# Antibody recognition of a molybdopterin synthase sulfur carrier subunit

The target, the molybdopterin synthase sulfur carrier subunit from Corynebacterium: MTEPSTTTGHTAPTATRTATLTFFASAAEAAGQPRTDVVVHDGDTYRDVLRRSAEGNDRLARIVDGSAVFAAGELVRDLDRPATVDQIDVLPPFAGG

The starting antibody Fv: VH: QVQLVQSGAEVKKPGSSVKVSCKASGYTSRPYAINWVRQAPGQGLEYLGIIAVYYGLTNYNEKFKGRVTITADKSTSTAYMELSSLRSEDTAVYYCARTYLFYEEIKRLGRVWGQGTMVTVSS VL: DVVMTQSPLSLPVTLGQPASISCRSSQSLVDLLGKNQLYWFQQRPGQSPRRLIYQASNRDSGVPDRFSGSGSGTDFTLKISRVEAEDVGVYYCMQTVRAPKTFGQGTKLEIK

The site combines a largely hydrophobic strand surface (F24, A68, F70, L91 and the acidic D89), helical residues including E29, R59, R62 and I63, and the tail running from F94 to G97. Target residues carry no prefix, while H: and L: mark the antibody's heavy and light chains, each numbered sequentially.

All structures and binding outcomes here are computational estimates, and none has been measured. Each mutant is compared with the parent sequence, the best design at that point.

## 1. H:Y55R

H:Y55 lies in CDR-H2, and its contacts are unknown because the starting antibody cannot be placed reliably on the target. Arginine is predicted to be damaging. The pose stays uncertain, but a flexible, charged chain may be a poor substitute for a ring.

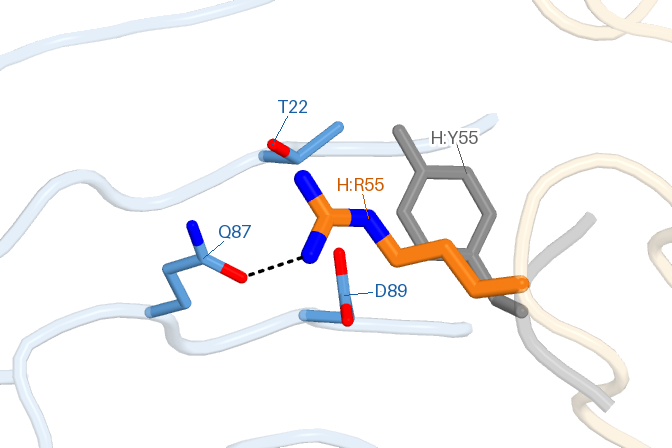
H:Y55R near T22, Q87 and D89, with the old binder laid onto the new pose, the old side chain gray, the new one orange and target residues blue. Only one of the repeated predictions is pictured each time, with dashes for its possible hydrogen bonds; some don't hold up in repeat predictions, and the text doesn't count them.

## 2. H:L57V

Valine shortens H:L57, another CDR-H2 residue without assignable partners. Predicted affinity falls. Reduced reach is a possible cause, though no dependable pose supports it.

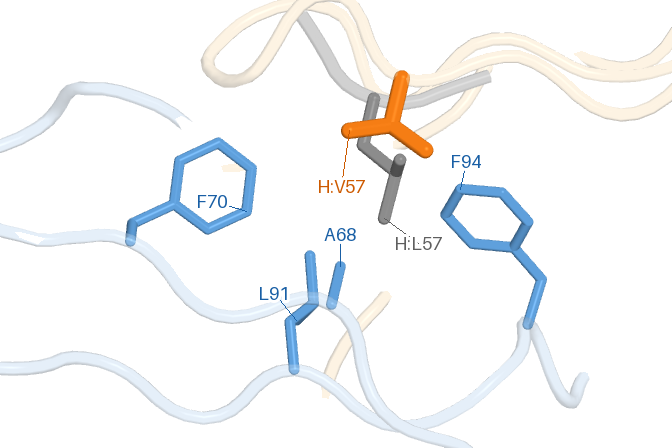
H:L57V beside A68, F70, L91 and F94.

## 3. H:Y55I

The ring of H:Y55, still unplaced, gives way to a branched aliphatic chain. The modelled interaction gets weaker. With the pose unresolved, this suggests only that hydrophobicity alone is insufficient here.

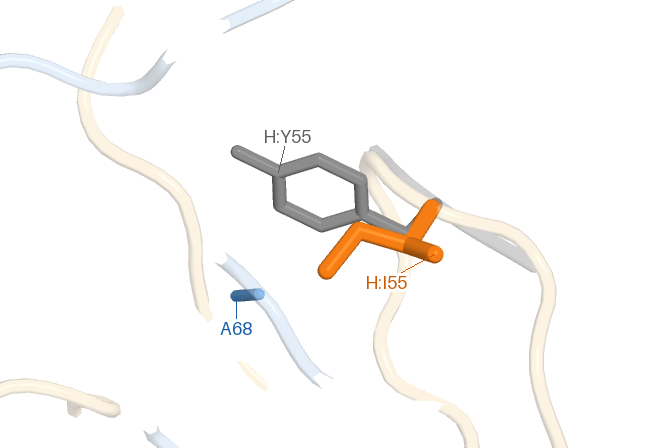
H:Y55I near A68, with the old binder superimposed on the new pose.

## 4. H:Y55F

This mutation keeps the ring of H:Y55 and removes its hydroxyl. Predicted affinity rises, and the mutant becomes the parent sequence. A credible pose emerges, with H:F55 against F24, F70, D89 and L91. An aromatic ring probably suits this mostly nonpolar patch, although the contacts do not show why tyrosine does less well in this background.

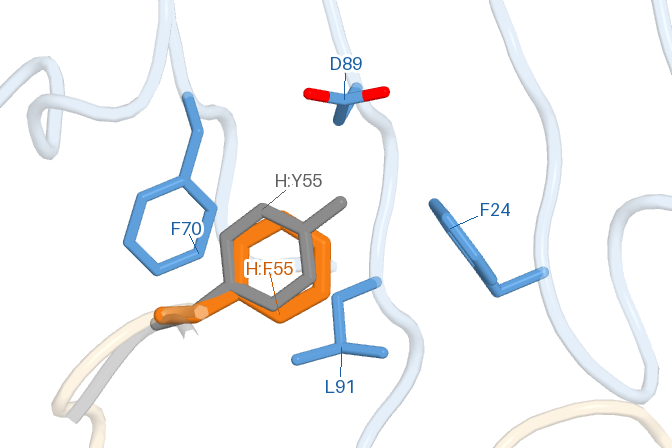
H:Y55F among F24, F70, D89 and L91.

## 5. H:I50V + H:Y103H + L:L33W

H:I50 in CDR-H2 touches F94, H:Y103 in CDR-H3 meets A25 and E29, and L:L33 in CDR-L1 nestles among S26, E29, A30, R59 and I63. Changing all three is predicted to be damaging. The pose becomes unreliable, and no single mutation can be blamed.

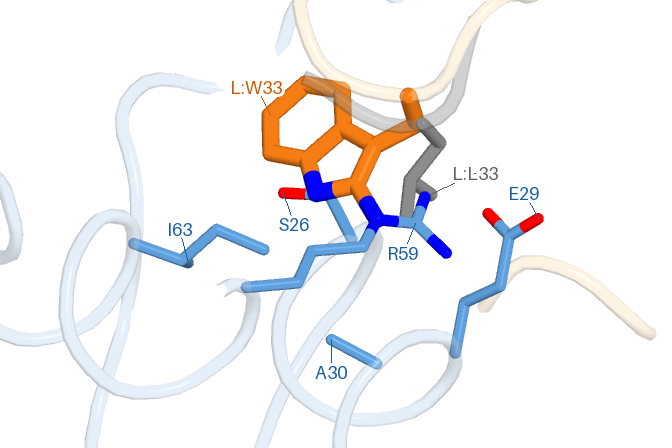
L:L33W with S26, E29, A30, R59 and I63.

## 6. L:L32G

In CDR-L1, L:L32 leans on R62 and hydrogen-bonds to R59 through its own backbone. Glycine is predicted to be tolerated, and the parent sequence stands. It only grazes the two arginines, so the leucine side chain seems dispensable. Elsewhere, H:F102 gains T22, while L:L33 loses A30 and L:T96 loses A95.

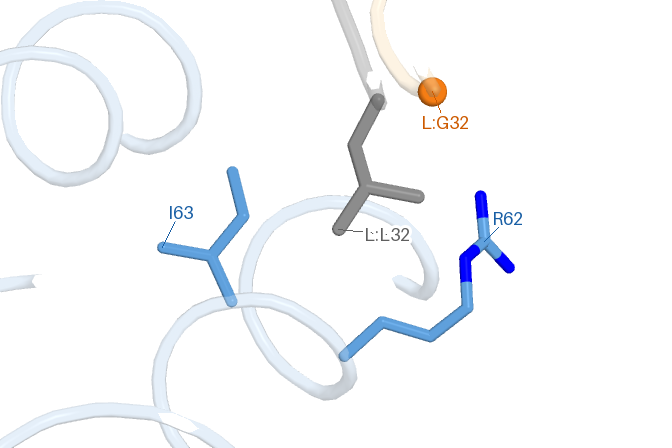
L:L32G near R62 and I63.

## 7. H:Y103V

H:Y103, resting against A25 and E29, is reduced to valine. The modelled interaction gets stronger, and the mutation is carried forward. H:V103 touches only E29, so added contact cannot explain the gain. A compact side chain may fit more easily beside the helix.

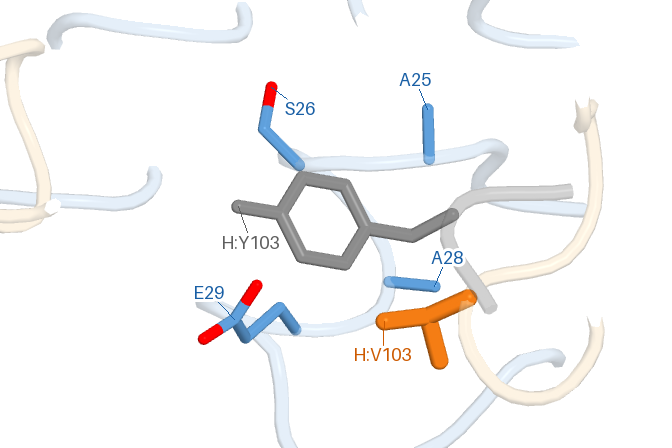
H:Y103V beside A25, S26, A28 and E29.

## 8. H:L101I

H:L101 in CDR-H3 lies against F24 and L91 and shares a backbone hydrogen bond with A25. With isoleucine, predicted affinity falls sharply, and no reliable pose remains. Because the two residues are isomers, shape is the likely cause: branching next to the backbone may disturb both the packing and the hydrogen bond.

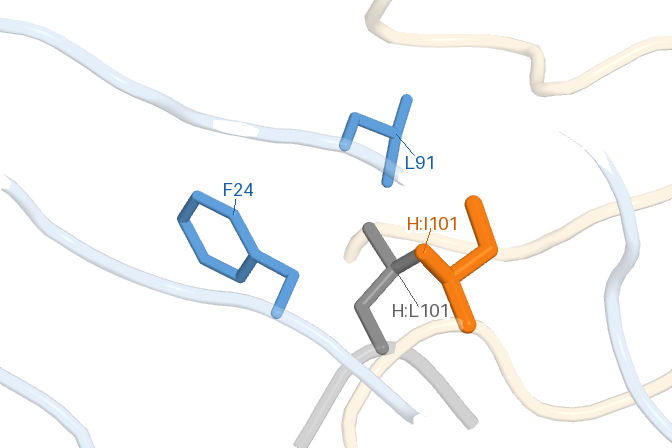
H:L101I with F24 and L91.

## 9. H:A52V + H:N59H + H:L101I

H:A52 and H:N59, both touching F94 from CDR-H2, are enlarged, while H:L101 again changes beside F24, A25 and L91. The combination is predicted to be severely damaging, and its placement is uncertain. H:L101I alone could account for this, leaving the other mutations unjudged.

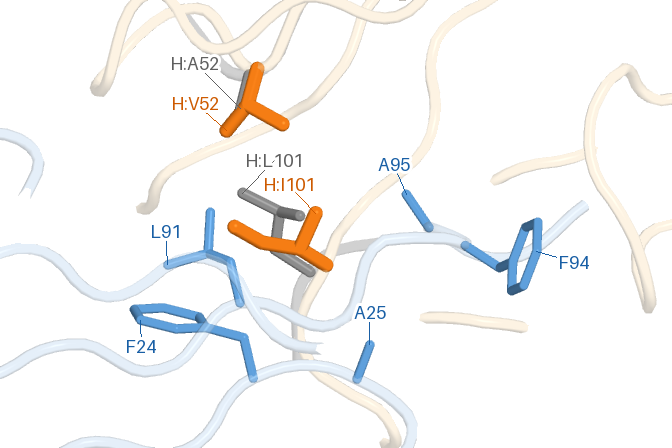
H:L101I and H:A52V with F24, A25, L91, F94 and A95.

## 10. L:L33W

Tryptophan now replaces L:L33 on its own, amid S26, E29, A30, R59 and I63. The modelled interaction weakens. L:W33 keeps only E29 and A30 and loses the leucine's backbone hydrogen bond to R59, suggesting that the indole is too bulky for this niche. H:T99 gains G97, but H:L57 parts from F70 and H:Y100 from A25.

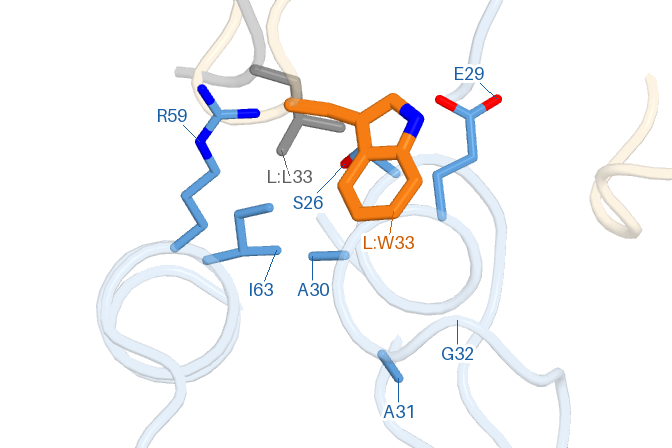
L:L33W among target residues including S26, E29, A30, R59 and I63.

## 11. L:T96G

L:T96 in CDR-L3 touches the target's A95 and G96, hydrogen-bonding to the latter's backbone. Removing its side chain is predicted to be advantageous, and the mutation is kept. L:G96 bonds to target G96 backbone to backbone, while H:Y100 loses contact with that residue. Glycine probably lets the tail approach the loop more closely.

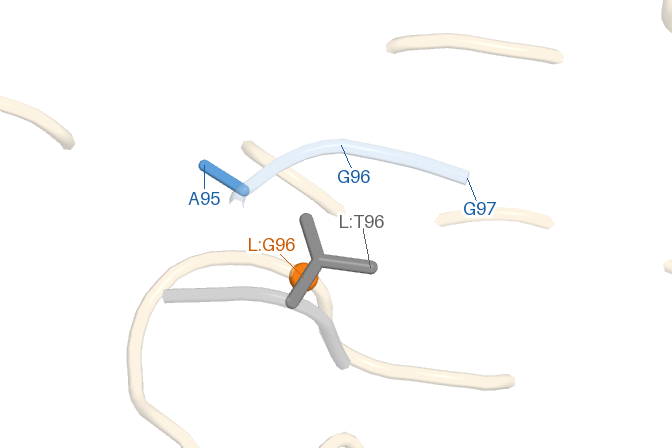
L:T96G beside the target's A95, G96 and G97.

## 12. H:P31Y + H:F55Y + H:L57Y

Three positions become tyrosine. Beforehand, H:P31 in CDR-H1 touches F24, H:F55 meets F24, F70, D89 and L91, and H:L57 touches only F94. Predicted affinity rises, and all three mutations enter the parent sequence.

H:Y31 stays on F24, H:Y55 trades L91 for G73 and hydrogen-bonds to D89, and H:Y57 spans A68, F70, L75 and F94. Nearby, H:L101 regains contact with F24 and L91, H:F102 gains T22, and H:Y100 loses A25. Broader aromatic coverage and the hydrogen bond plausibly help, but their contributions cannot be separated. The merit of a hydroxyl at H:55 may depend on its neighbours.

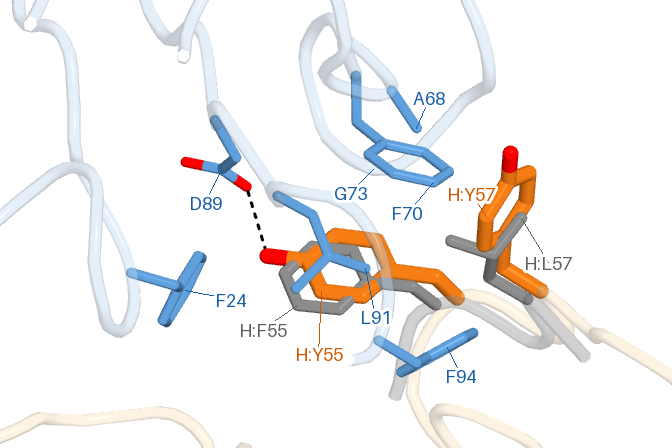
H:F55Y and H:L57Y with F24, A68, F70, G73, D89, L91 and F94.

## 13. L:G96I

L:G96, joined to target G96 by a backbone hydrogen bond, receives a branched side chain. The modelled interaction gets weaker. Isoleucine touches F94 and G97 but forfeits the bond. F94 also gains L:A99 while leaving H:I50, H:A52 and H:Y57, so the added bulk seems to divert the tail from the heavy chain.

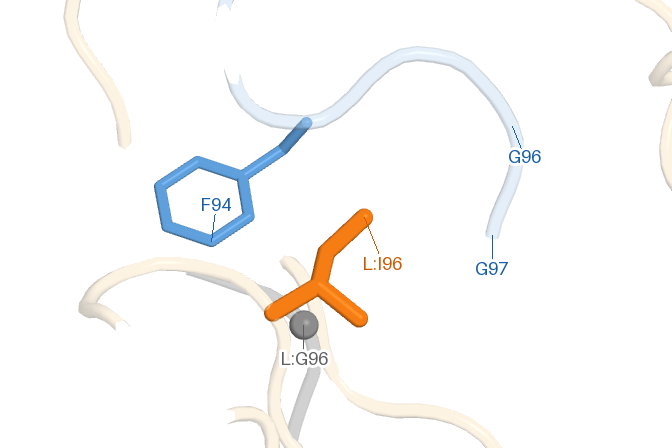
L:G96I with the target's F94, G96 and G97.

## 14. H:Y31H

Histidine replaces the ring that H:Y31 sets against F24. Predicted affinity is essentially unchanged, so tyrosine stays. H:H31 makes the same contact, suggesting that either ring serves.

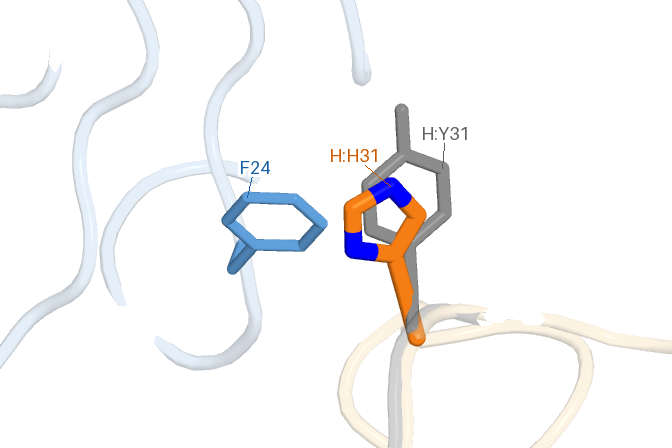
H:Y31H beside F24.

## 15. L:K101N

L:K101 in CDR-L3 hydrogen-bonds to the backbone of target G96. Asparagine is predicted to be tolerated, though the parent sequence keeps lysine. The bond persists, implying that a donor matters more here than a positive charge.

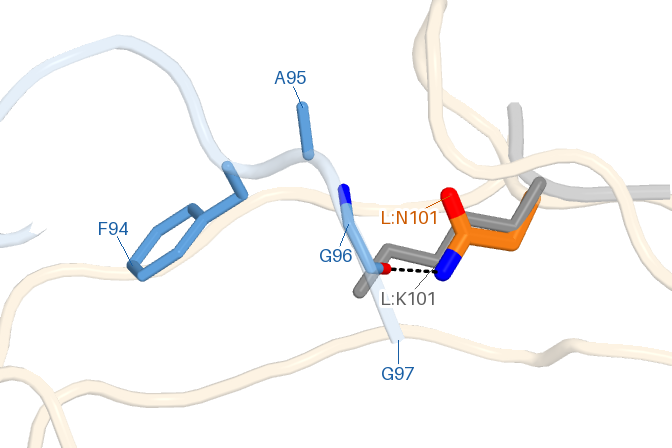
L:K101N near the target's F94, A95, G96 and G97.

## 16. H:Y100S

H:Y100 in CDR-H3 has no consistent target partner at this stage. Serine strengthens the modelled interaction and is retained. It likewise makes no lasting contact, and H:F102 loses T22, so the contacts leave the gain unexplained. An effect on loop conformation is possible.

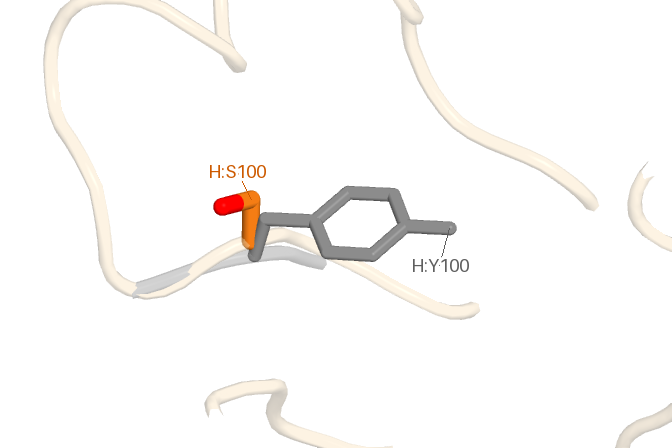
H:Y100S, with no target residue close enough to draw.

## 17. H:Y57S

H:Y57 covers A68, F70 and F94. Cutting it back to serine makes predicted affinity fall steeply. H:S57 retains only F94, H:Y55 loses G73, and H:R111 loses both its packing and its hydrogen bond with G97. The large ring appears to bridge the strand surface and the tail, supporting contacts beyond its own.

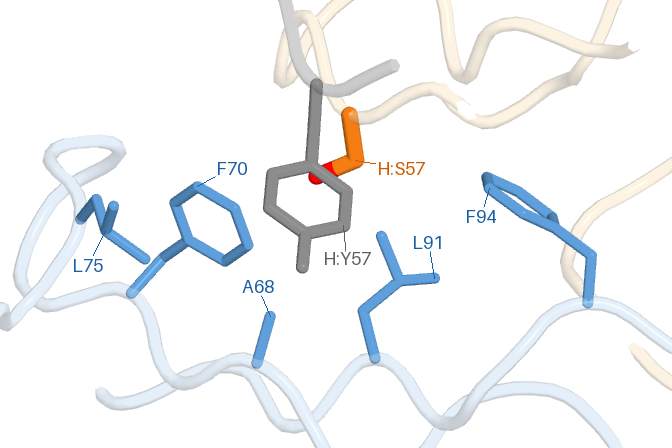
H:Y57S with A68, F70, L75, L91 and F94.

## 18. H:Y57F + H:L101V + H:R111Q

H:Y57 lies over A68, F70 and F94, H:L101 engages F24, A25 and L91, and H:R111 in CDR-H3 hydrogen-bonds to the G97 backbone. With all three changed, the modelled interaction gets much weaker, and no trustworthy pose remains. H:L101V is a suspect because valine branches like isoleucine, but none of these mutations is tested alone.

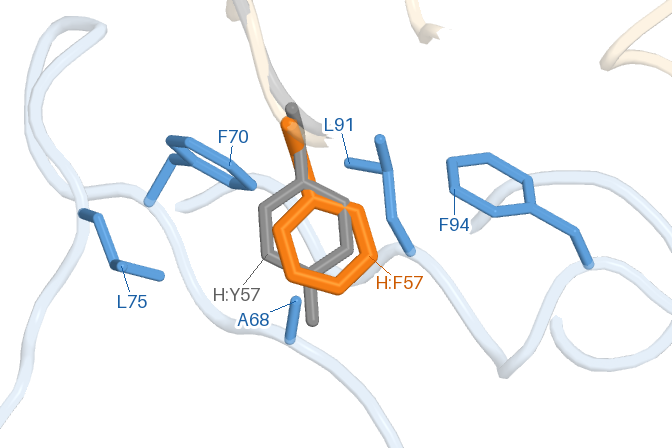
H:Y57F with A68, F70, L75, L91 and F94.

## The resulting design and the target's preferences

The best design overall is mutant 16: VH: QVQLVQSGAEVKKPGSSVKVSCKASGYTSRYYAINWVRQAPGQGLEYLGIIAVYYGYTNYNEKFKGRVTITADKSTSTAYMELSSLRSEDTAVYYCARTSLFVEEIKRLGRVWGQGTMVTVSS VL: DVVMTQSPLSLPVTLGQPASISCRSSQSLVDLLGKNQLYWFQQRPGQSPRRLIYQASNRDSGVPDRFSGSGSGTDFTLKISRVEAEDVGVYYCMQGVRAPKTFGQGTKLEIK

It differs from the start by H:P31Y + H:L57Y + H:Y100S + H:Y103V + L:T96G, with H:55 back at tyrosine. Its predicted binding is far stronger than that of the start, and its interface is modelled with confidence.

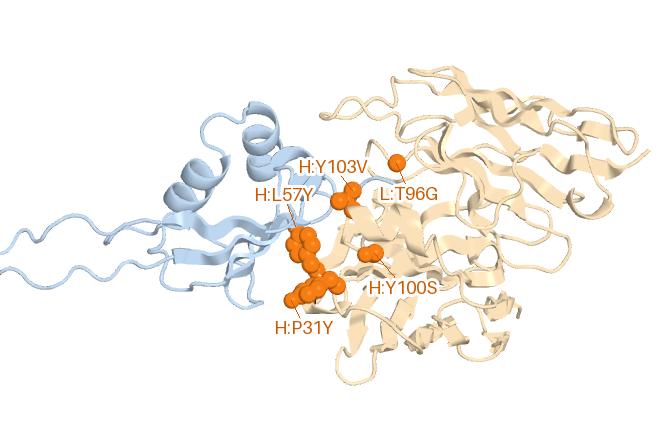
The final complex, with the target pale blue, the binder pale orange and side chains that differ from the start as orange spheres.

On the strand surface, the predictions favor aromatic rings: one at H:55 against F24 and F70, and one at H:57 reaching from A68 and F70 to F94. Tyrosine or histidine serves at H:31. Leucine is preferred at H:101, where it fits against F24 and L91 and pairs its backbone with A25.

Beside the helices, the models favor moderate aliphatic side chains, L:L33 and H:V103, accompanied by a salt bridge from L:K35 to E29. At the tail, they place F94 against H:I50, H:A52, H:Y57 and H:N59 and favor glycine at L:96. Hydrogen bonds hold the tail's backbone, with L:G96 and L:K101 meeting target G96, and L:Y39, L:R51 and H:R111 meeting G97. Serine is preferred to tyrosine at H:100, apparently for indirect reasons.

The predictions argue against nonaromatic replacements at H:55, short side chains at H:57, branching next to the backbone at H:101, and added bulk at L:33 or L:96.